Minibinder mutations against a Calx-beta domain-containing protein

The binder covers a strand near the C-terminus of the target sequence, along with neighbouring loops and short helices. The target is a Calx-beta domain-containing protein from Halobacteria, and the sequence may represent one domain of it.

Target sequence: MATASFTTADATRNSAVDVTSDELSAHSLDVASSVYINSTGPLVNVTNRLGQDVTITVALRSDSQHIGDLVVDGTVVGNATSFTLTKGATRTVDIEIPDDSSLSDETVYFSVDASAPGLEVTAPDRRASVNE

Starting 76-residue minibinder: DLNHEVPSEDDVVPIKIDLDEATIKVKFKNGYIYTLEMLSDNTLKLIKIDKKGKKENGLSDEEIVELIKEILKKLQ

Binder Ile15, Ile17 and Leu19 initially pair, backbone to backbone, with target Gly118, Glu120 and Thr122, while the binder's helix rests against target Val17, Val19 and Glu23. All structures and binding effects here are computed, not measured. Each trial mutates the baseline, meaning the best binder so far.

1. Following Leu19Val/Lys45Asn, the binder is predicted to bind more weakly. Its loop residue Leu19 lies against target Val121, Thr122 and Ala123, while Lys45 only grazes target Ser15. The variant cannot be placed reliably; shorter valine may fit that largely nonpolar patch less well.

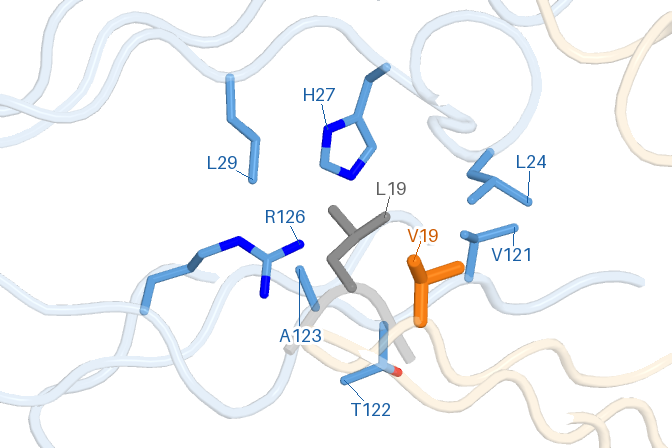
Leu19Val, with the old side chain gray, the new one orange, and target residues including Val121, Thr122 and Ala123 blue. Each close-up shows one of several predicted models, with close polar atoms joined by dashes; only those that persist from model to model count as bonds in the text.

2. If Ile24Leu/Lys69Val is introduced, the target is expected to find the binder a looser partner. Binder Ile24, in the second strand, brushes target Leu24, and helical Lys69 rests on target Val19. No dependable pose emerges. Valine's short reach and low helix propensity could both contribute.

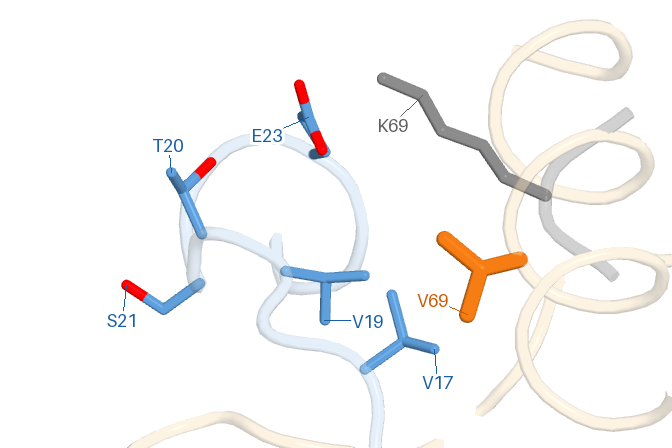
Lys69Val near target Val17, Val19 and Glu23.

3. With Lys16Arg/Ile24Phe in place, modelled engagement is worse than the baseline's. These binder strand residues make only glancing contact with target Glu120 and Leu24, respectively, and the variant's placement is uncertain, so the contacts do not explain the loss.

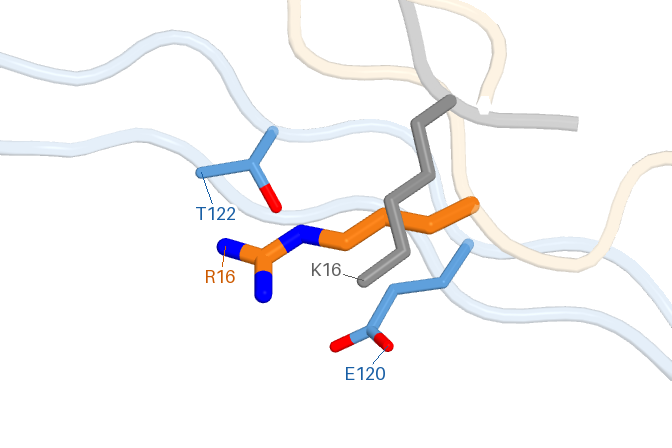
Lys16Arg beside target Glu120 and Thr122.

4. The Ile17Met/Leu75Glu variant's predicted engagement fades. Binder Ile17, in the first strand, meets target Leu119 and Val121, and Leu75, at the helix end, also meets target Leu119. The new contacts are unresolved, but a charged glutamate plausibly suits this hydrophobic surface poorly.

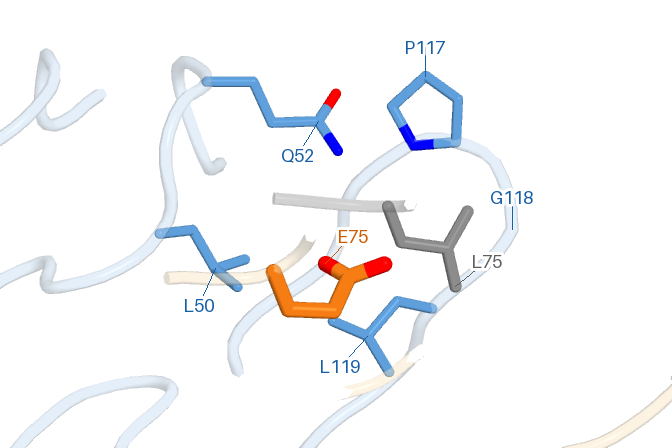
Leu75Glu laid onto the earlier pose, with target Leu50, Gln52 and Leu119.

5. For Asp18Asn/Asp61Asn, predicted affinity goes up. In the binder's first strand, Asp18 touches target Thr122 and Pro124, and Asn18 keeps only the proline contact. Helix position 61 has no steady partner before or after. Removing two negative charges may ease repulsion from this acidic target. Both mutations enter the baseline.

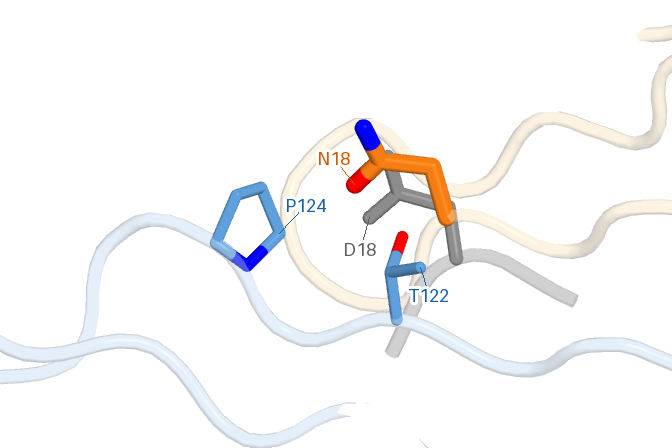
Asp18Asn beside target Thr122 and Pro124.

6. As a result of Leu19Trp/Lys48Thr, much predicted affinity is lost. Binder Leu19 sits against target Val121 and Ala123, whereas Lys48, in the fourth strand, has no stable contact. The variant lacks a reliable pose, perhaps because tryptophan is too bulky beside the paired backbones.

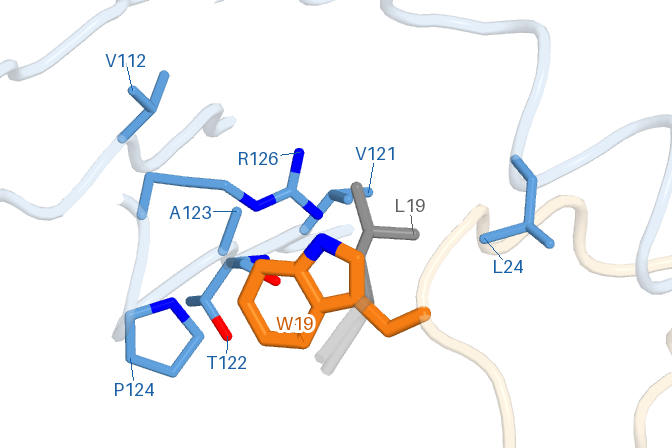
Leu19Trp laid onto the earlier pose, with target Val121, Thr122 and Ala123.

7. Following Glu66Asp/Leu75Phe, the binder is predicted to bind more strongly. Its Leu75 touches target Gly118; Phe75 adds target Leu119 and a backbone hydrogen bond to target Gly51. Helix position 66 begins to graze target Val17. The pose shifts, bringing binder Ile24 onto target Leu24 and binder Asn42 onto target Thr20 and Ser21, so the benefit may be distributed. Both mutations are kept.

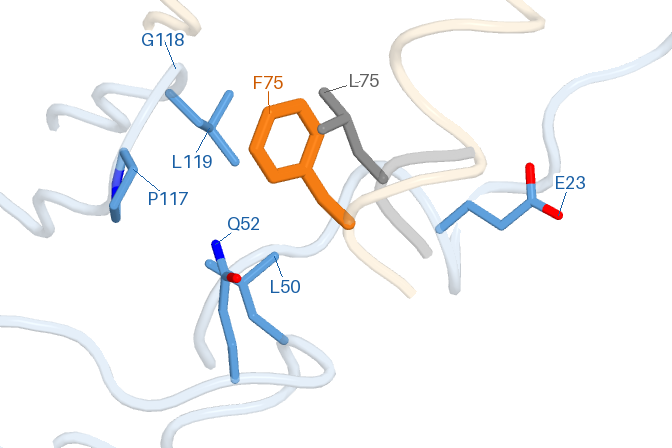
Leu75Phe near target Leu50, Gly118 and Leu119.

8. If Pro7Ile/Phe75Leu is introduced, a looser partnership is predicted. Binder loop position 7 stays off the interface. Leu75 bonds through its backbone to target Gln52 instead of Gly51 and leaves target Leu119. The shifted binder gains contacts at Lys16 and Leu19 but loses others at Ile24, Asn42 and Lys45, possibly an unfavorable exchange.

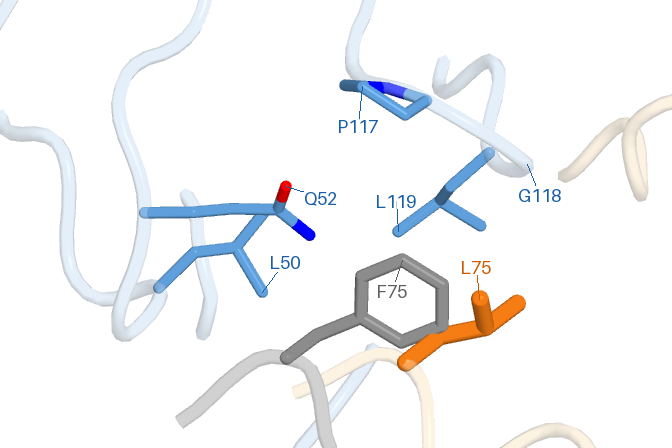
Phe75Leu near target Gln52, Gly118 and Leu119.

9. With Met38Arg/Phe75Met in place, modelled engagement is far worse than the baseline's. Binder Met38, in the third strand, lies on target Leu24, and Phe75 covers target Gly118 and Leu119. No trustworthy pose results; putting a charge against leucine is one possible cause.

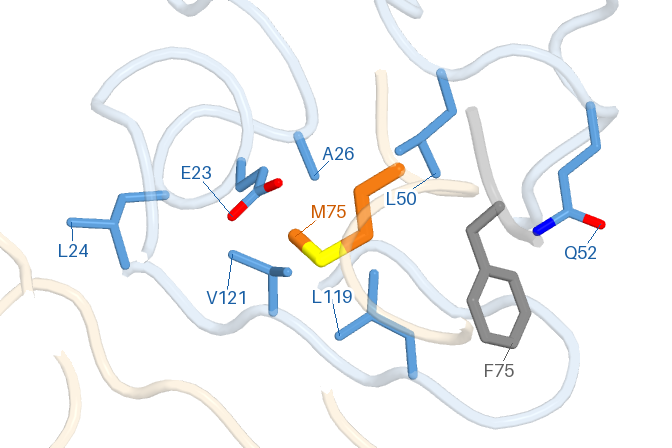
Phe75Met near target Leu24, Leu50 and Leu119.

10. The Ile47Arg/Lys69Leu variant's predicted engagement fades sharply. Binder Ile47, in the fourth strand, has no steady partner, but Lys69 spans target Val17 and Val19 and hydrogen-bonds to the former's backbone. A leucine side chain cannot make that bond, which may help explain the lack of a settled pose.

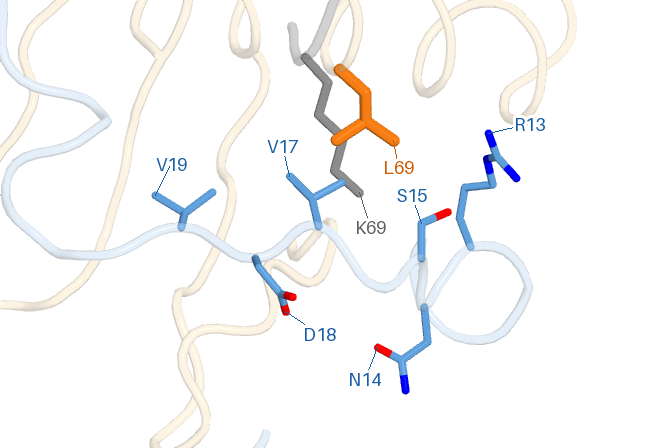
Lys69Leu near target Val17, Asp18 and Val19.

11. For Lys45Phe/Gln76Asn, predicted affinity drops steeply. Binder Lys45 touches target Thr8, and terminal Gln76 hydrogen-bonds to target Glu23. The variant's contacts are uncertain; the ring may fit poorly, or the shorter amide may not reach.

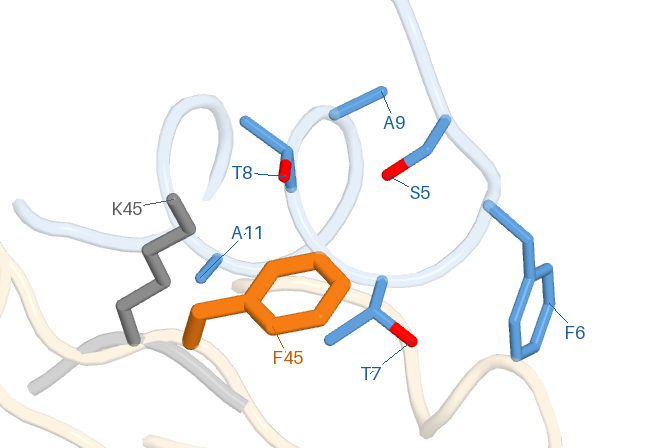
Lys45Phe laid onto the earlier pose, with target Phe6, Thr7 and Thr8.

12. As a result of Asn42Leu/Phe75Trp, a large amount of computed affinity is lost. Binder Asn42, in the fourth strand, hydrogen-bonds to target Ser21; in the shifted pose, Leu42 meets target Phe6 instead. Trp75 keeps phenylalanine's contacts and adds target Gln52, while binder Gln76 loses its bond to target Glu23. The lost polar contacts may outweigh the added packing.

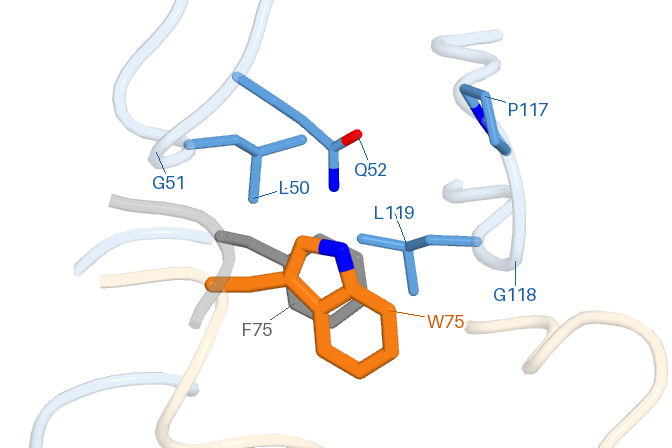
Phe75Trp near target Gly51, Gln52 and Leu119.

13. Following Asp20His/Glu62Arg, the binder is predicted to bind far more weakly. Its loop residue Asp20 forms a salt bridge with target Arg126 and a hydrogen bond to the backbone of target Asp125, while helical Glu62 merely brushes target Asn14. The variant has no convincing pose, plausibly because histidine cannot replace the carboxylate.

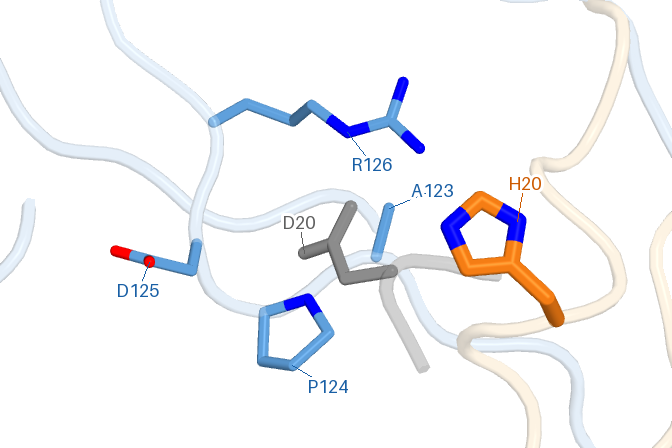
Asp20His laid onto the earlier pose, with target Asp125 and Arg126.

14. If Lys16Ala/Ile47Phe is introduced, the target is expected to find a much looser partner. Binder Lys16 scarcely reaches target Glu120, Ile47 has no lasting contact, and the variant cannot be positioned with confidence. The contacts leave this result unexplained.

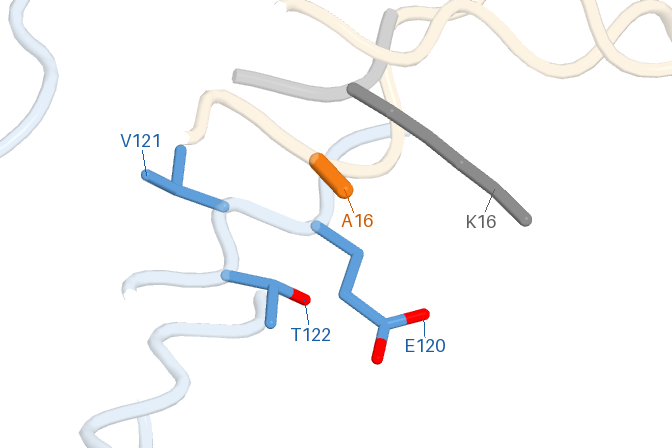
Lys16Ala beside target Glu120, Val121 and Thr122.

15. With Pro14Tyr/Ile15Thr in place, modelled engagement is better than the baseline's. Binder Tyr14 touches target Gly118 more lightly than proline does, and Thr15 preserves the backbone bonds to target Gly118 and Glu120 and the contact with target Leu119. As the pose shifts, binder Leu19 regains target Ala123, while Asn42 and Gln76 lose hydrogen bonding. Both new residues suit strands, which might steady the pairing. Both are carried forward.

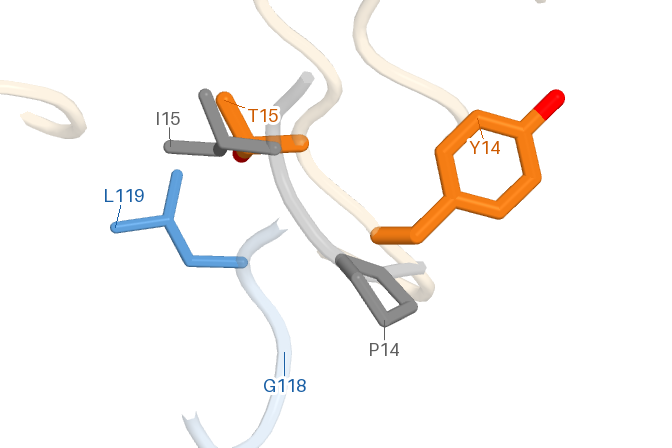
Pro14Tyr/Ile15Thr beside target Gly118 and Leu119.

16. The Lys73Gln/Gln76Asn variant's predicted engagement remains about steady. Binder helix position 73 has no stable contact either way. Gln76 skims target Leu50 and Gly51, and Asn76 only the glycine. Binder Leu44 and Lys69 leave target Val19 in the shifted pose, without evident net cost. The baseline is unchanged.

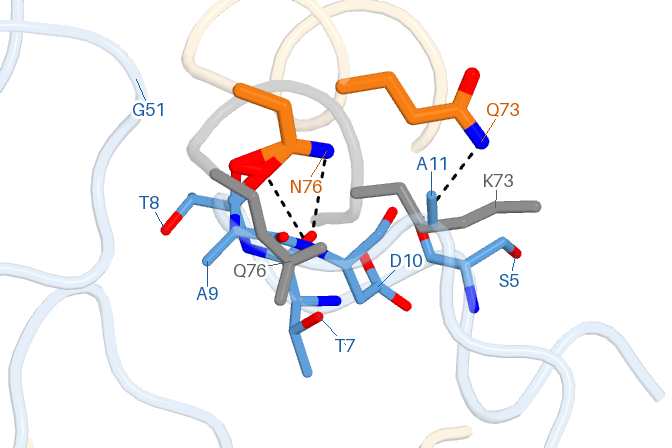
Lys73Gln/Gln76Asn with target Thr8, Asp10 and Gly51.

17. For Pro7Asn/Phe75Leu, predicted affinity rises. Binder position 7 remains off the interface, and Leu75 retains the backbone bond to target Gly51 and the contact with target Leu119. A shift settles binder Tyr14 onto target Gly118. The contrast with trial 8 suggests that the residue at position 7, or the altered first strand, matters. Both mutations join the baseline.

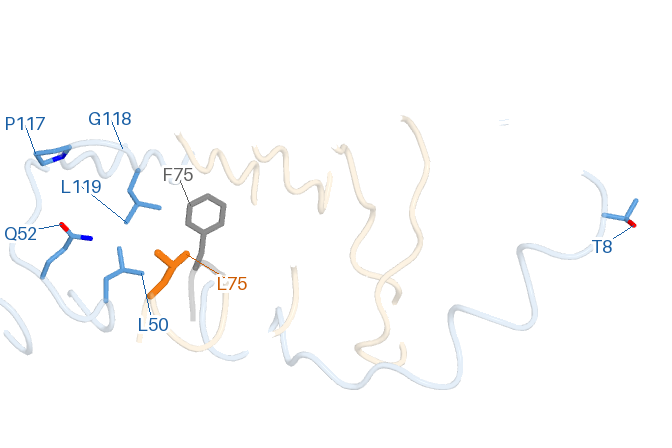
Phe75Leu near target Leu50, Gly118 and Leu119.

18. As a result of Leu44Asn/Lys45Met, much predicted affinity is lost. In the binder's fourth strand, Leu44 rests on target Val19, whereas Asn44 finds no steady partner. Position 45 trades target Asn14 for faint contacts with target Ser15, Val17 and Val19. Binder Met38 moves onto target Val19, apparently without making up for the lost packing.

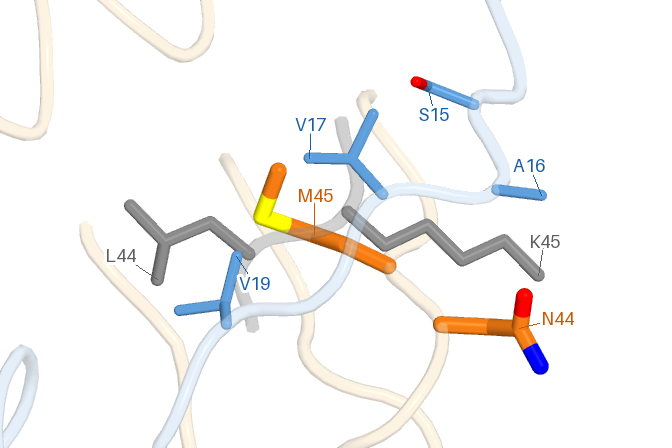
Leu44Asn/Lys45Met near target Ser15, Val17 and Val19, with the old binder laid onto the new pose.

19. Following Tyr14Phe/Lys45Met, the binder is predicted to bind far more weakly. Its Tyr14 lies on target Gly118 and its Lys45 on target Asn14; the variant yields no reliable arrangement. Lys45Met recurs from trial 18, suggesting that the positive charge helps, although losing the tyrosine hydroxyl could also matter.

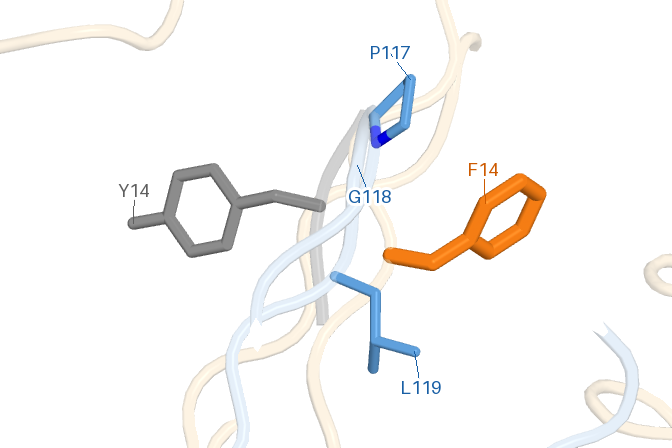
Tyr14Phe laid onto the earlier pose, with target Pro117, Gly118 and Leu119.

The best design comes from trial 17 and is predicted to bind far better than the start, with a confidently modelled interface. It carries Pro7Asn/Pro14Tyr/Ile15Thr/Asp18Asn/Asp61Asn/Glu66Asp, and position 75 is leucine again.

Final sequence: DLNHEVNSEDDVVYTKINLDEATIKVKFKNGYIYTLEMLSDNTLKLIKIDKKGKKENGLSNEEIVDLIKEILKKLQ

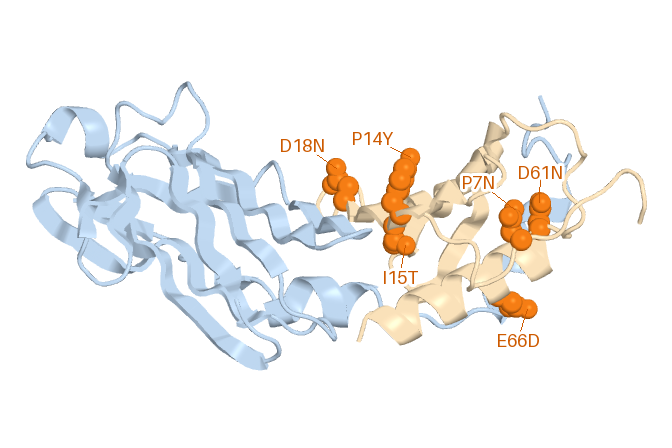
The final complex, with the target pale blue, the binder pale orange and side chains that differ from the start as orange spheres.

The predictions favor a binder whose positions 15, 17 and 19 pair with the target backbone from Gly118 to Thr122. Because mutations come in pairs, individual side-chain preferences are inferences. Along this edge, they point to strand-friendly Tyr14 and Thr15, medium-sized hydrophobic Ile17 and Leu19 against target Val121, neutral Asn18, and acidic Asp20 facing target Arg126.

Elsewhere on the binder, they favor nonpolar Leu44 and long-reaching Lys69 over target Val19, Val65 on target Val17, lysine at 45 and neutral Asn61 by target Arg13. Position 75 takes leucine or phenylalanine, depending on context, against target Leu119. The predictions argue against resizing Leu19, removing the charge of Asp20, replacing Lys45 or Lys69, and putting charged or polar groups at binder positions 38, 44 and 75.